A minibinder for a Funneliformis protein, mutation by mutation

A tryptophan, right after a phenylalanine on a helix, is the most distinctive residue of this site on 1862_t:CDS:1, a protein from Funneliformis. A strand edge and several lysines lie nearby. Nothing was assayed, and all structures and effects on binding are a model's predictions.

The target, possibly a single domain: MDSNIHMSNSSYYKLLDFSRTKLMVSLFANAFWKFRPVIILKSVTNIFKSEIPLFSSFSIHSGVFTWDHKWIFIISYFRIHRTNAIASIALLKVIFKEPSGKTIKPEVLFETSGFFKNESIEEKEETENKRQSRMKLVEQIFPNELFDETFARDFLNDLKAKSNNNVAAKL

The starting 66-residue binder: MRKFYYELEKIDDDDDDGGNYRLTVRIYDDDDDDDDPLLYFGFRSSDPDTLRLIAAVVYDDFMRRR

Backbone model:
């Protein structure tokens, strides 16, 4: 009952991979039908702040964090429910290619999947500002900023606030 | 009835953006005598365990959910 037993590394990576795979299949299903793509997965970083105790309630939240001209960056947060703490983060980058080897730009993937439909000019500016700001964090990797409670909370709330037509990552 | 095929293979071309492993998925409609799959897509990664998990998730999403 009282224990220093924690989640194993192998269980951590299996749950992480499951969450990110479900996200990609859910968000980009239309791309599979339209493009018959090859999707290249490359891990960027995995940062562990604390262990997840066995029998603790936790959740994994995966979402598209940012993108550039060819890569989509997916972030995953492990959140411990009892303490509301972020135990770890993971960054993955993916690229979609046509059978020809040509890169499918992230903007094309998002359009095909119905994201950002009917954005006002103001909403488009906000989206671009967030994209650039998050891309800067990815390029300079500042682990402490990603673990900042306010930053993480704002990102996770934004995932929940996505439109009915856009799937946010969930457990 | 749909049929699900996959191949997981180690590949020699590792100087591009991807890893050494490739998963290829083909899904066919059983009622169609066409060689062209209903769905065809792939994944590349340096971790074959990730690709095994992807195959399982893709199977569940495309074959068992209705």
């Amino acid at each position: 009952m009282d224990s220093n037993i924690h989640m194993s590394n192998s269980s951590y990576y299996k749950l992480l991979d499951f969450s990110r795979t479900k996200l990609m299949v859910s968000l980009f299903a239309n791309a599979f039908w339209k493009f018959r793509p090859v999707i290249i997965l490359k891990s960027v970083t995995n940062i562990f702040k604390s262990e997840i105790p066995l029998f603790s309630s936790f959740s994994i939240h995966s979402g598209v964090f940012t993108w550039d001209h060819k890569w989509i960056f997916i972030i995953s947060y492990f959140r411990i429910h009892r303490t509301n703490a972020i135990a770890s983060i993971a960054l993955l980058k993916v690229i979609f290619k046509e059978p020809s080897g040509k890169t499918i730009k992230p903007e094309v993937l998002f359009e095909t999947s119905g994201f950002f439909k009917n954005e006002s000019i103001e909403e488009k500016e906000e989206t671009e500002n967030k994209r650039q700001s998050r891309m800067k964090l990815v390029e300079q990797i500042f682990p402490n900023e990603l673990f900042d409670e306010t930053f993480a909370r704002d990102f996770l709330n934004d995932l929940k606030a996505k439109s009915n037509n856009n799937v946010a990552a969930k457990l | 009835m749909r049929k699900f095929y996959y191949e997981l293979e180690k590949i020699d071309d590792d100087d591009d953006d991807g890893g050494n492993y490739r998963l290829t998925v083909r899904i066919y409609d059983d009622d169609d005598d066409d060689d062209d799959p209903l769905l065809y897509f792939g994944f590349r990664s340096s971790d074959p365990d990730t690709l095994r998990l992807i195959a399982a998730v893709v199977y569940d999403d495309f074959m068992r959910r209705r």

The starting design laid its third strand along target Pro37 to Leu41 and its helix against target Asp17 to Val25. Each candidate was made from the running best. Below, mutated residues are the binder's, and those they touch are the target's.

The first candidate put glutamate in place of Asp36, glutamine in place of Leu38, tryptophan in place of Phe43 and leucine in place of Phe62. Asp36 had formed a salt bridge with Arg36, and the others had touched Trp33, Ile39, and Val25 and Phe32, respectively. With these included, the binder was predicted to underperform the starting design badly. No reliable pose emerged, though disturbing three hydrophobic contacts was a plausible cause.

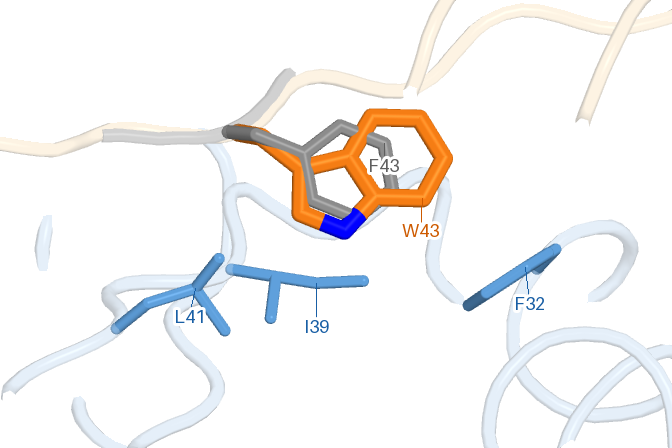
Tryptophan in place of Phe43 near Phe32, Ile39 and Leu41, with the old side chain gray, the new one orange and target residues blue. These views use one predicted model apiece and draw its polar contacts as dashes; the text goes by what most predictions agree on, which may be fewer bonds.

Next came tyrosine in place of Arg44, which lay on Val38 and Ile40 and made backbone hydrogen bonds to Ile39 and Leu41, and methionine in place of Leu53, which touched Asp17 and Phe18. Bearing both, the binder was expected to bind much less strongly. Its placement was uncertain, and neither mutation could be singled out.

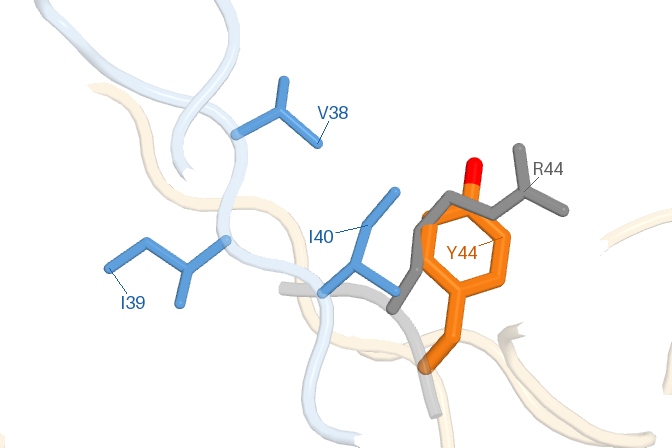
Tyrosine in place of Arg44, beside target Val38, Ile39 and Ile40.

Another candidate had tyrosine in place of Leu38, methionine in place of Phe43, lysine in place of Arg44 and alanine in place of Val58. The first three lined the pairing strand, while Val58 grazed Val25. Predicted binding came out far weaker, with no dependable structure to explain it.

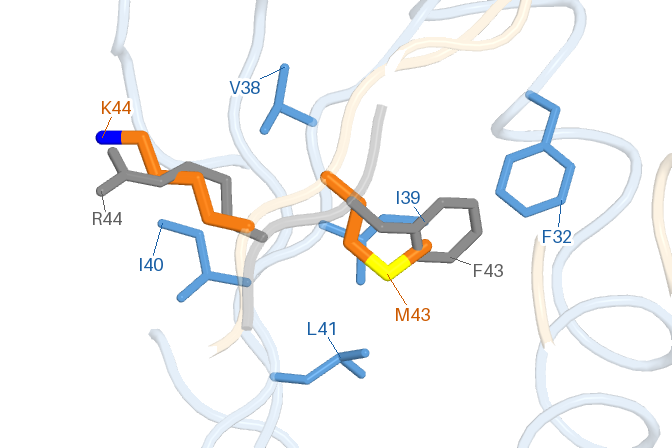
Lysine at 44 and methionine at 43, overlaid on the earlier pose, with target Phe32 and Val38 to Leu41.

Glutamate then went in place of Tyr5, a first-strand residue without steady target contact. Computationally, this binder bound favorably and became the running best. Glu5 made no lasting contact either, so the contacts did not explain the gain.

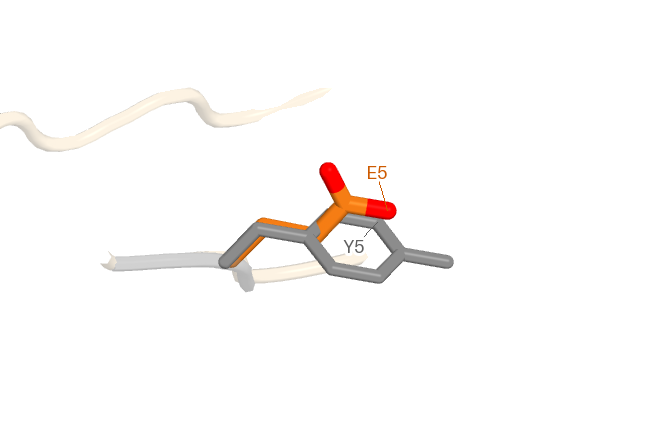
Glutamate in place of Tyr5, with no target residue near enough to draw.

Leucine in place of Phe41 changed a residue resting on Phe32 and Pro37. Set against the running best, the variant was predicted to bind more weakly. Leucine kept both partners, and other binder residues gained contacts with Leu41 and Trp33, but a flat ring probably fitted better between phenylalanine and proline.

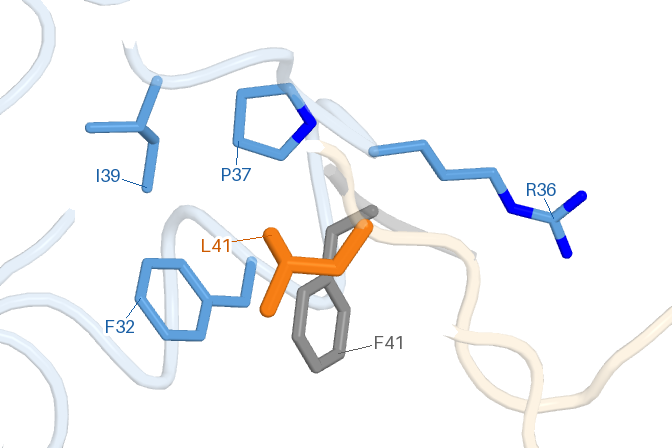
Leucine in place of Phe41, among target Phe32, Arg36, Pro37 and Ile39.

Valine in place of Gly42, whose backbone bonded to Pro37 and Ile39, was combined with tyrosine in place of Arg44 on the same strand. With these, the binder was expected to fall far short of the running best. It had no convincing pose; added bulk may have hindered strand pairing.

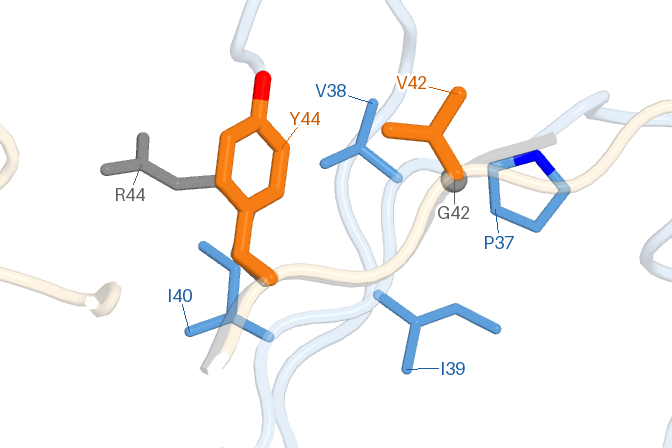
Tyrosine at 44 and valine at 42, facing target Pro37 to Ile40.

Serine in place of Arg44 shortened the side chain covering Val38 and Ile40. Bearing it, the binder was modelled as binding much less strongly. Ser44 kept the backbone bonds and Ile40 but lost Val38, which binder Arg22 picked up. The position seemed to need more reach.

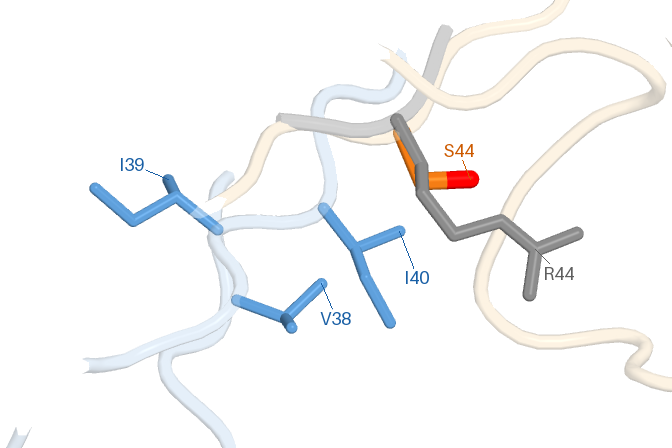
Serine in place of Arg44, by target Val38, Ile39 and Ile40.

Glutamate in place of Arg44 reversed the charge over those same residues. Predicted binding came out stronger, and Glu44 was carried forward. It retained all of arginine's contacts. Presumably it was long enough to cover Val38, and its charge suited a lysine-rich neighborhood, although no salt bridge appeared.

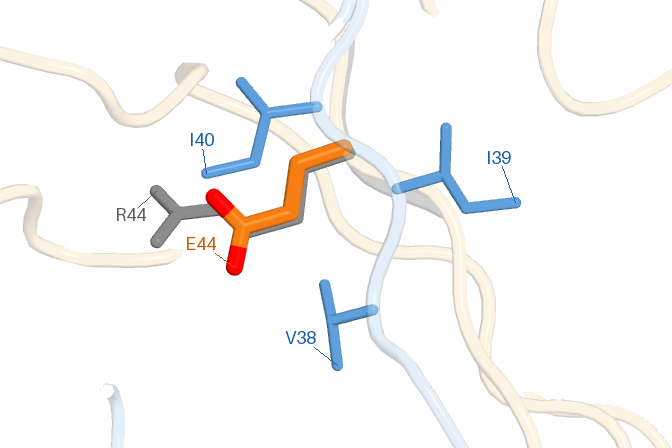
Glutamate in place of Arg44, by target Val38, Ile39 and Ile40.

Valine in place of that Glu44 came with arginine in place of Ser45, which just brushed Leu41. Computationally, this binder compared very unfavorably. It could not be placed with confidence, but a shorter residue at 44 and more positive charge were both suspects.

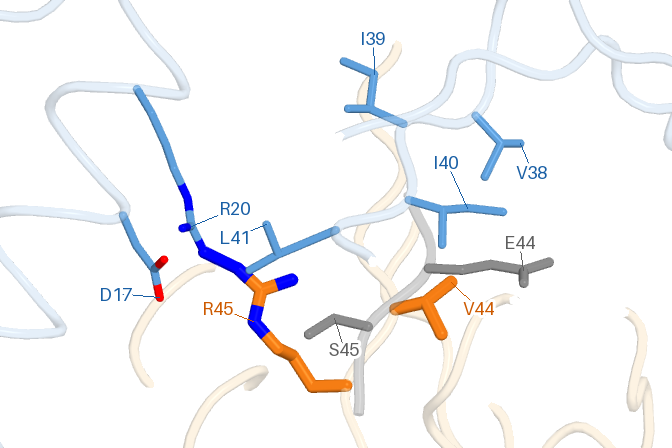
Valine at 44 and arginine at 45, with target Asp17, Arg20 and Val38 to Leu41.

The next candidate had alanine in place of Tyr40, which lay against Arg36, and isoleucine in place of Leu53, then touching Lys14, Asp17 and Phe18. The variant was predicted to bind tighter, and both mutations were kept. Ala40 only skimmed Phe32, Arg36 and Pro37, and Ile53 lost Lys14. Binder Ile54 reached Leu41, while binder Asp61 lost its salt bridge to Lys22. Removing the tyrosine may have let the binder settle, but neither mutation was tested alone.

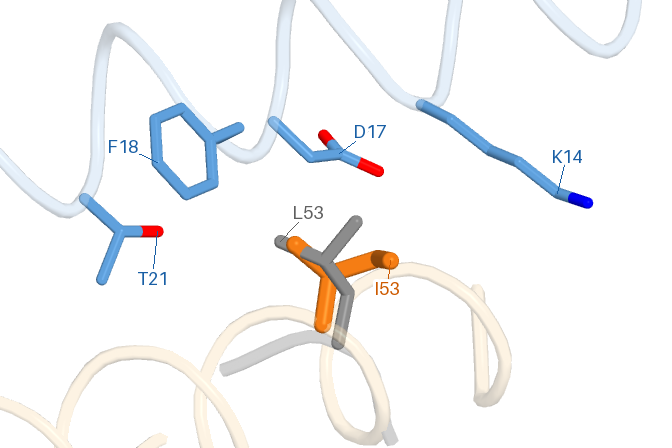
Isoleucine in place of Leu53, near target Lys14, Asp17, Phe18 and Thr21.

Arginine went in place of Val58, a helix residue in slight contact with Val25. With it included, the binder was expected to underperform severely. No trustworthy pose remained, perhaps because a long, charged side chain could not fit beside this hydrophobic patch.

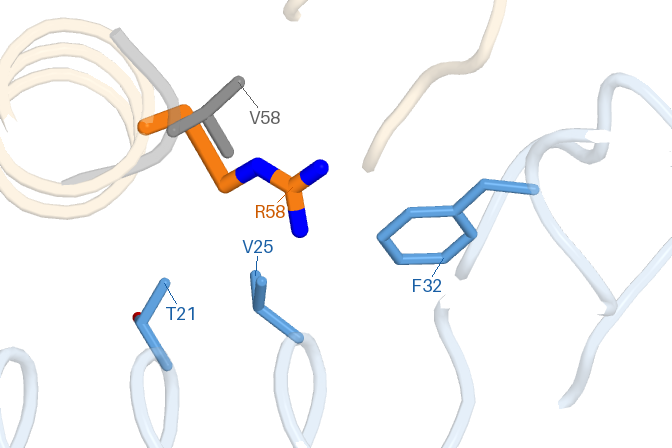
Arginine in place of Val58, overlaid on the earlier pose, near target Thr21, Val25 and Phe32.

Threonine in place of Arg65 altered a tail residue that had no steady contact by then. Bearing it, the binder had essentially unchanged predicted strength, and it was not kept. Thr65 also stayed free, and the return of binder Asp61's salt bridge to Lys22 brought no evident benefit.

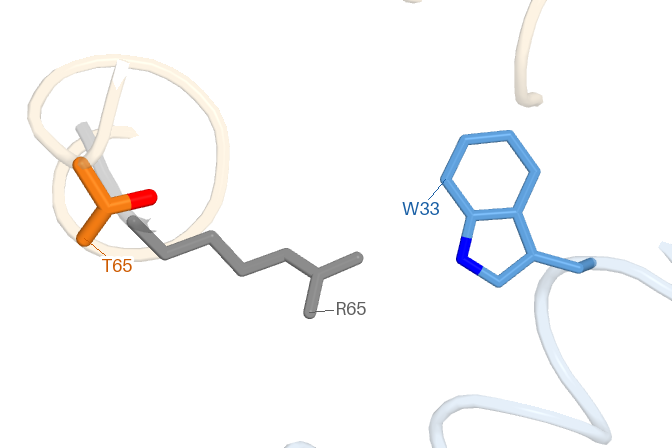
Threonine in place of Arg65, with target Trp33.

One candidate combined tryptophan in place of both Gly18 and Leu39, tyrosine in place of Ala40 and histidine in place of Ile54. Gly18 had made a backbone bond to Lys42, Leu39 had touched Phe32 and Trp33, Ala40 had skimmed the surface, and Ile54 had met Thr21 and Leu41. Computed binding came out far weaker. There was no credible pose, and four new rings may have crowded the interface.

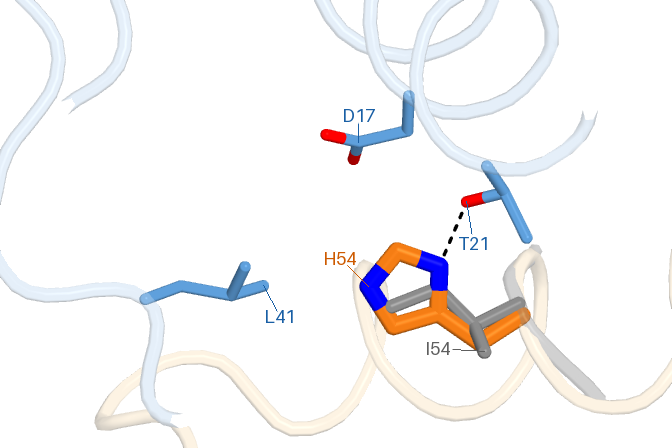
Histidine in place of Ile54, near target Asp17, Thr21 and Leu41.

Asparagine in place of Asp61 removed a charge resting on Val25. Computationally, the binder bound comparably, and the running best stood. Asn61 still touched Val25, and binder Ile53 reached Lys14. The charge at 61 appeared dispensable.

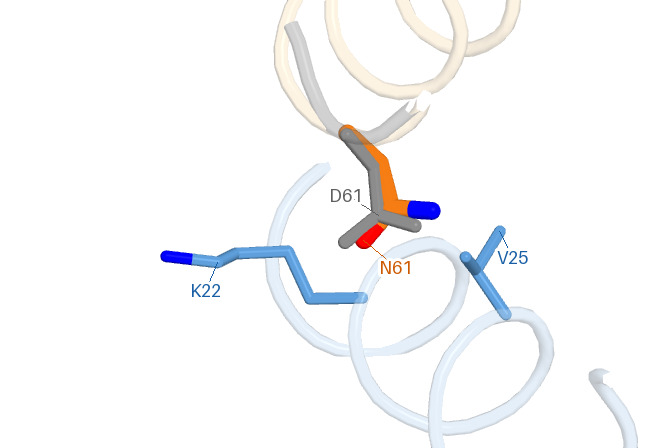
Asparagine in place of Asp61, beside target Lys22 and Val25.

Phenylalanine in place of Pro37, whose backbone bonded to Arg36, accompanied glycine in place of Phe43, which covered Ile39 and Leu41. The variant was predicted to bind far more weakly. Its pose was unresolved, but glycine would be expected to leave a cavity and loosen the strand.

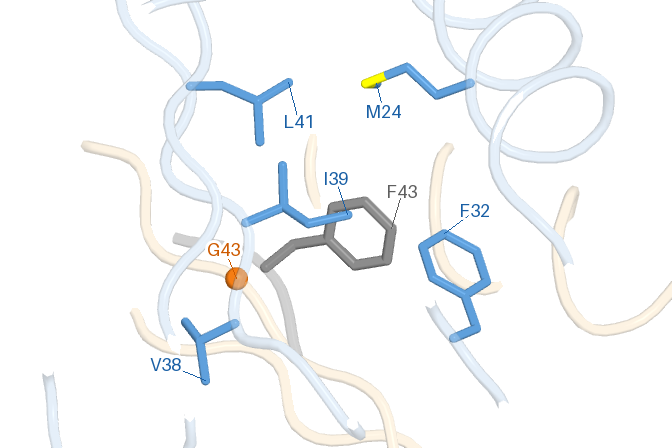
Glycine in place of Phe43, overlaid on the earlier pose, with target Met24, Phe32, Val38, Ile39 and Leu41.

Then came alanine in place of both Pro37 and Val57, and lysine in place of both Gly42 and Arg65. Pro37 and Gly42 had supplied backbone bonds, Val57 had touched Phe18, Thr21 and Lys22, and Arg65 had been free. With these, the binder was expected to trail the running best by far. Ala37 lost Arg36, binder Lys42 touched Val38 but lost the bond to Pro37, and Ala57 lost Lys22. Binder Asp36, Leu39 and Phe41 each shed a contact too. Despite gains elsewhere, the start of the strand seemed to have peeled away.

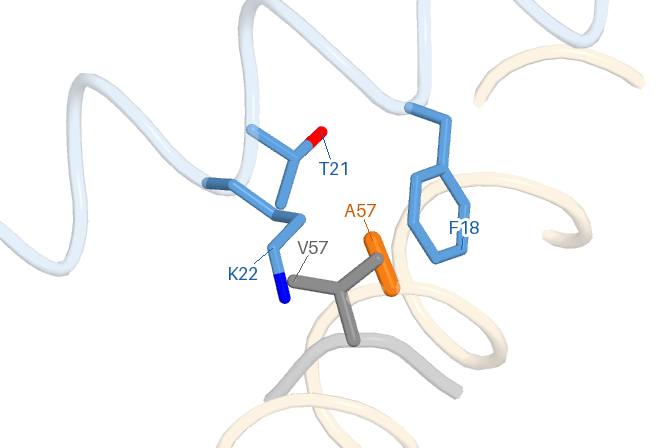
Alanine in place of Val57, against target Phe18, Thr21 and Lys22.

Alanine in place of Gly42 added just a methyl group where the backbone paired with Pro37 and Ile39. Bearing it, the binder was modelled as binding about as strongly, and it was not adopted. Both bonds survived and the methyl touched Val38, so there was apparently room for it.

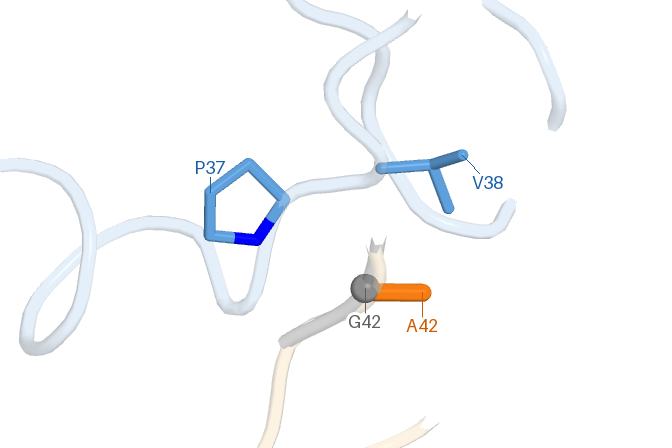
Alanine in place of Gly42, beside target Pro37 and Val38.

Alanine in place of Gly42 returned with proline in place of Asp16, glutamate in place of Asp36 and valine in place of Ile54. Asp16 had grazed Lys42, Asp36 had paired with Arg36, and Ile54 had touched Thr21 and Leu41. Predicted binding came out stronger, and all four were carried forward. Pro16 and Glu36 kept those contacts, Ala42 added Val38, and Val54 gave up Leu41. Binder Phe43 gained Phe32, and binder Ile53 gained Lys14. Since Ala42 alone had been neutral, the gain probably needed at least one of the others.

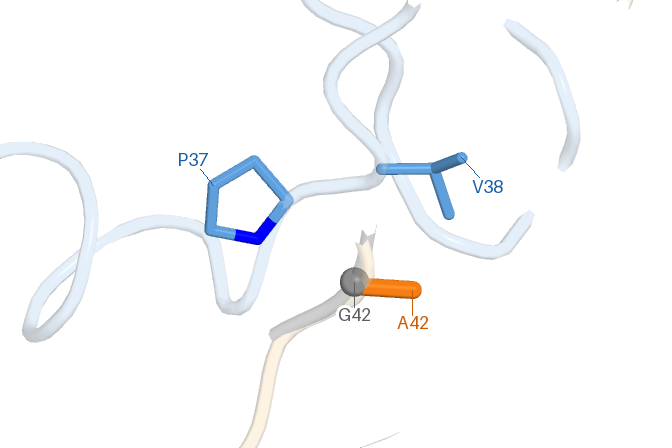
Alanine in place of Gly42 in this combination, with target Pro37 and Val38.

Isoleucine in place of the binder's Val25, which had no steady contact, was paired with histidine in place of Asp61, which rested on the target's Val25. Computationally, the binder bound comparably, and neither was kept. His61 held the same contact, while binder Asp17 lost a salt bridge to Lys97 and binder Arg65 moved away from the like charge of Lys22. Position 61 again looked tolerant.

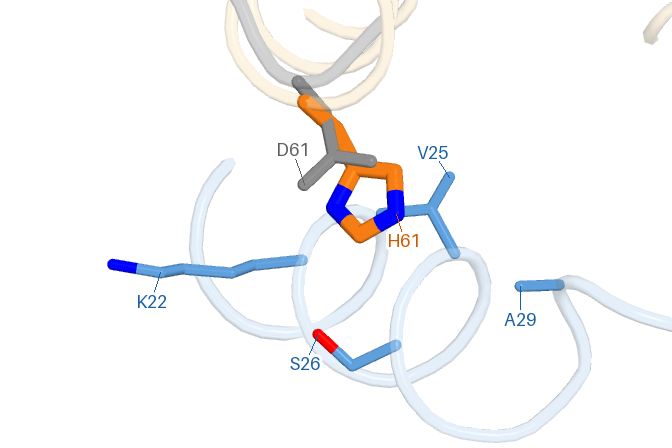
Histidine in place of Asp61, near target Lys22, Val25, Ser26 and Ala29.

The overall best carried Glu5, Pro16, Glu36, Ala40, Ala42, Glu44, Ile53 and Val54. It had a confidently modelled interface and was predicted to bind far better than the start.

Its sequence: MRKFEYELEKIDDDDPDGGNYRLTVRIYDDDDDDDEPLLAFAFESSDPDTLRIVAAVVYDDFMRRR

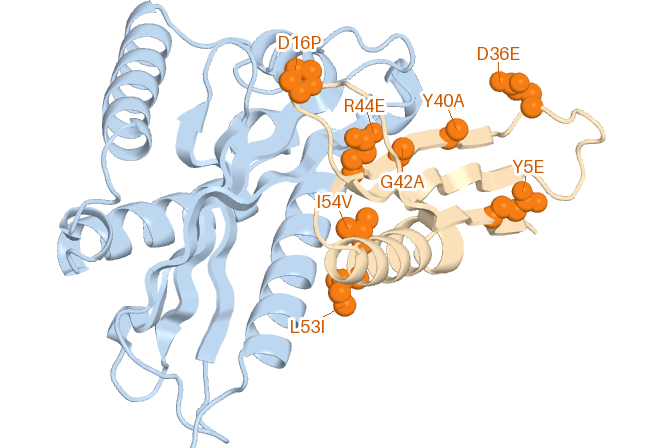
The final complex, with the target pale blue, the binder pale orange and the mutated side chains as orange spheres.

For this target, the predictions favor a binder strand paired with target Pro37, Ile39 and Leu41, with a small residue at binder position 42 and glutamate at 44. They favor hydrophobic cover for target Phe32, Trp33 and Ile39, supplied here by binder Leu38, Leu39, Phe41, Phe43 and Phe62, with the ring at 41 preferred to leucine. On the helix, the best design used compact aliphatic residues at 53, 54 and 57 against target Phe18 and Thr21, and Thr50 to hydrogen-bond to target Asp17. Binder Asp15, Asp17 and Glu36 supplied acidic partners for target Lys97, Lys70 and Arg36, while positions 61 and 65 tolerated change. The predictions argue against serine at 44 and arginine at 58 and, less certainly because those mutations came in groups, against bulk at 42 or replacing Pro37 or Phe43 in the binder.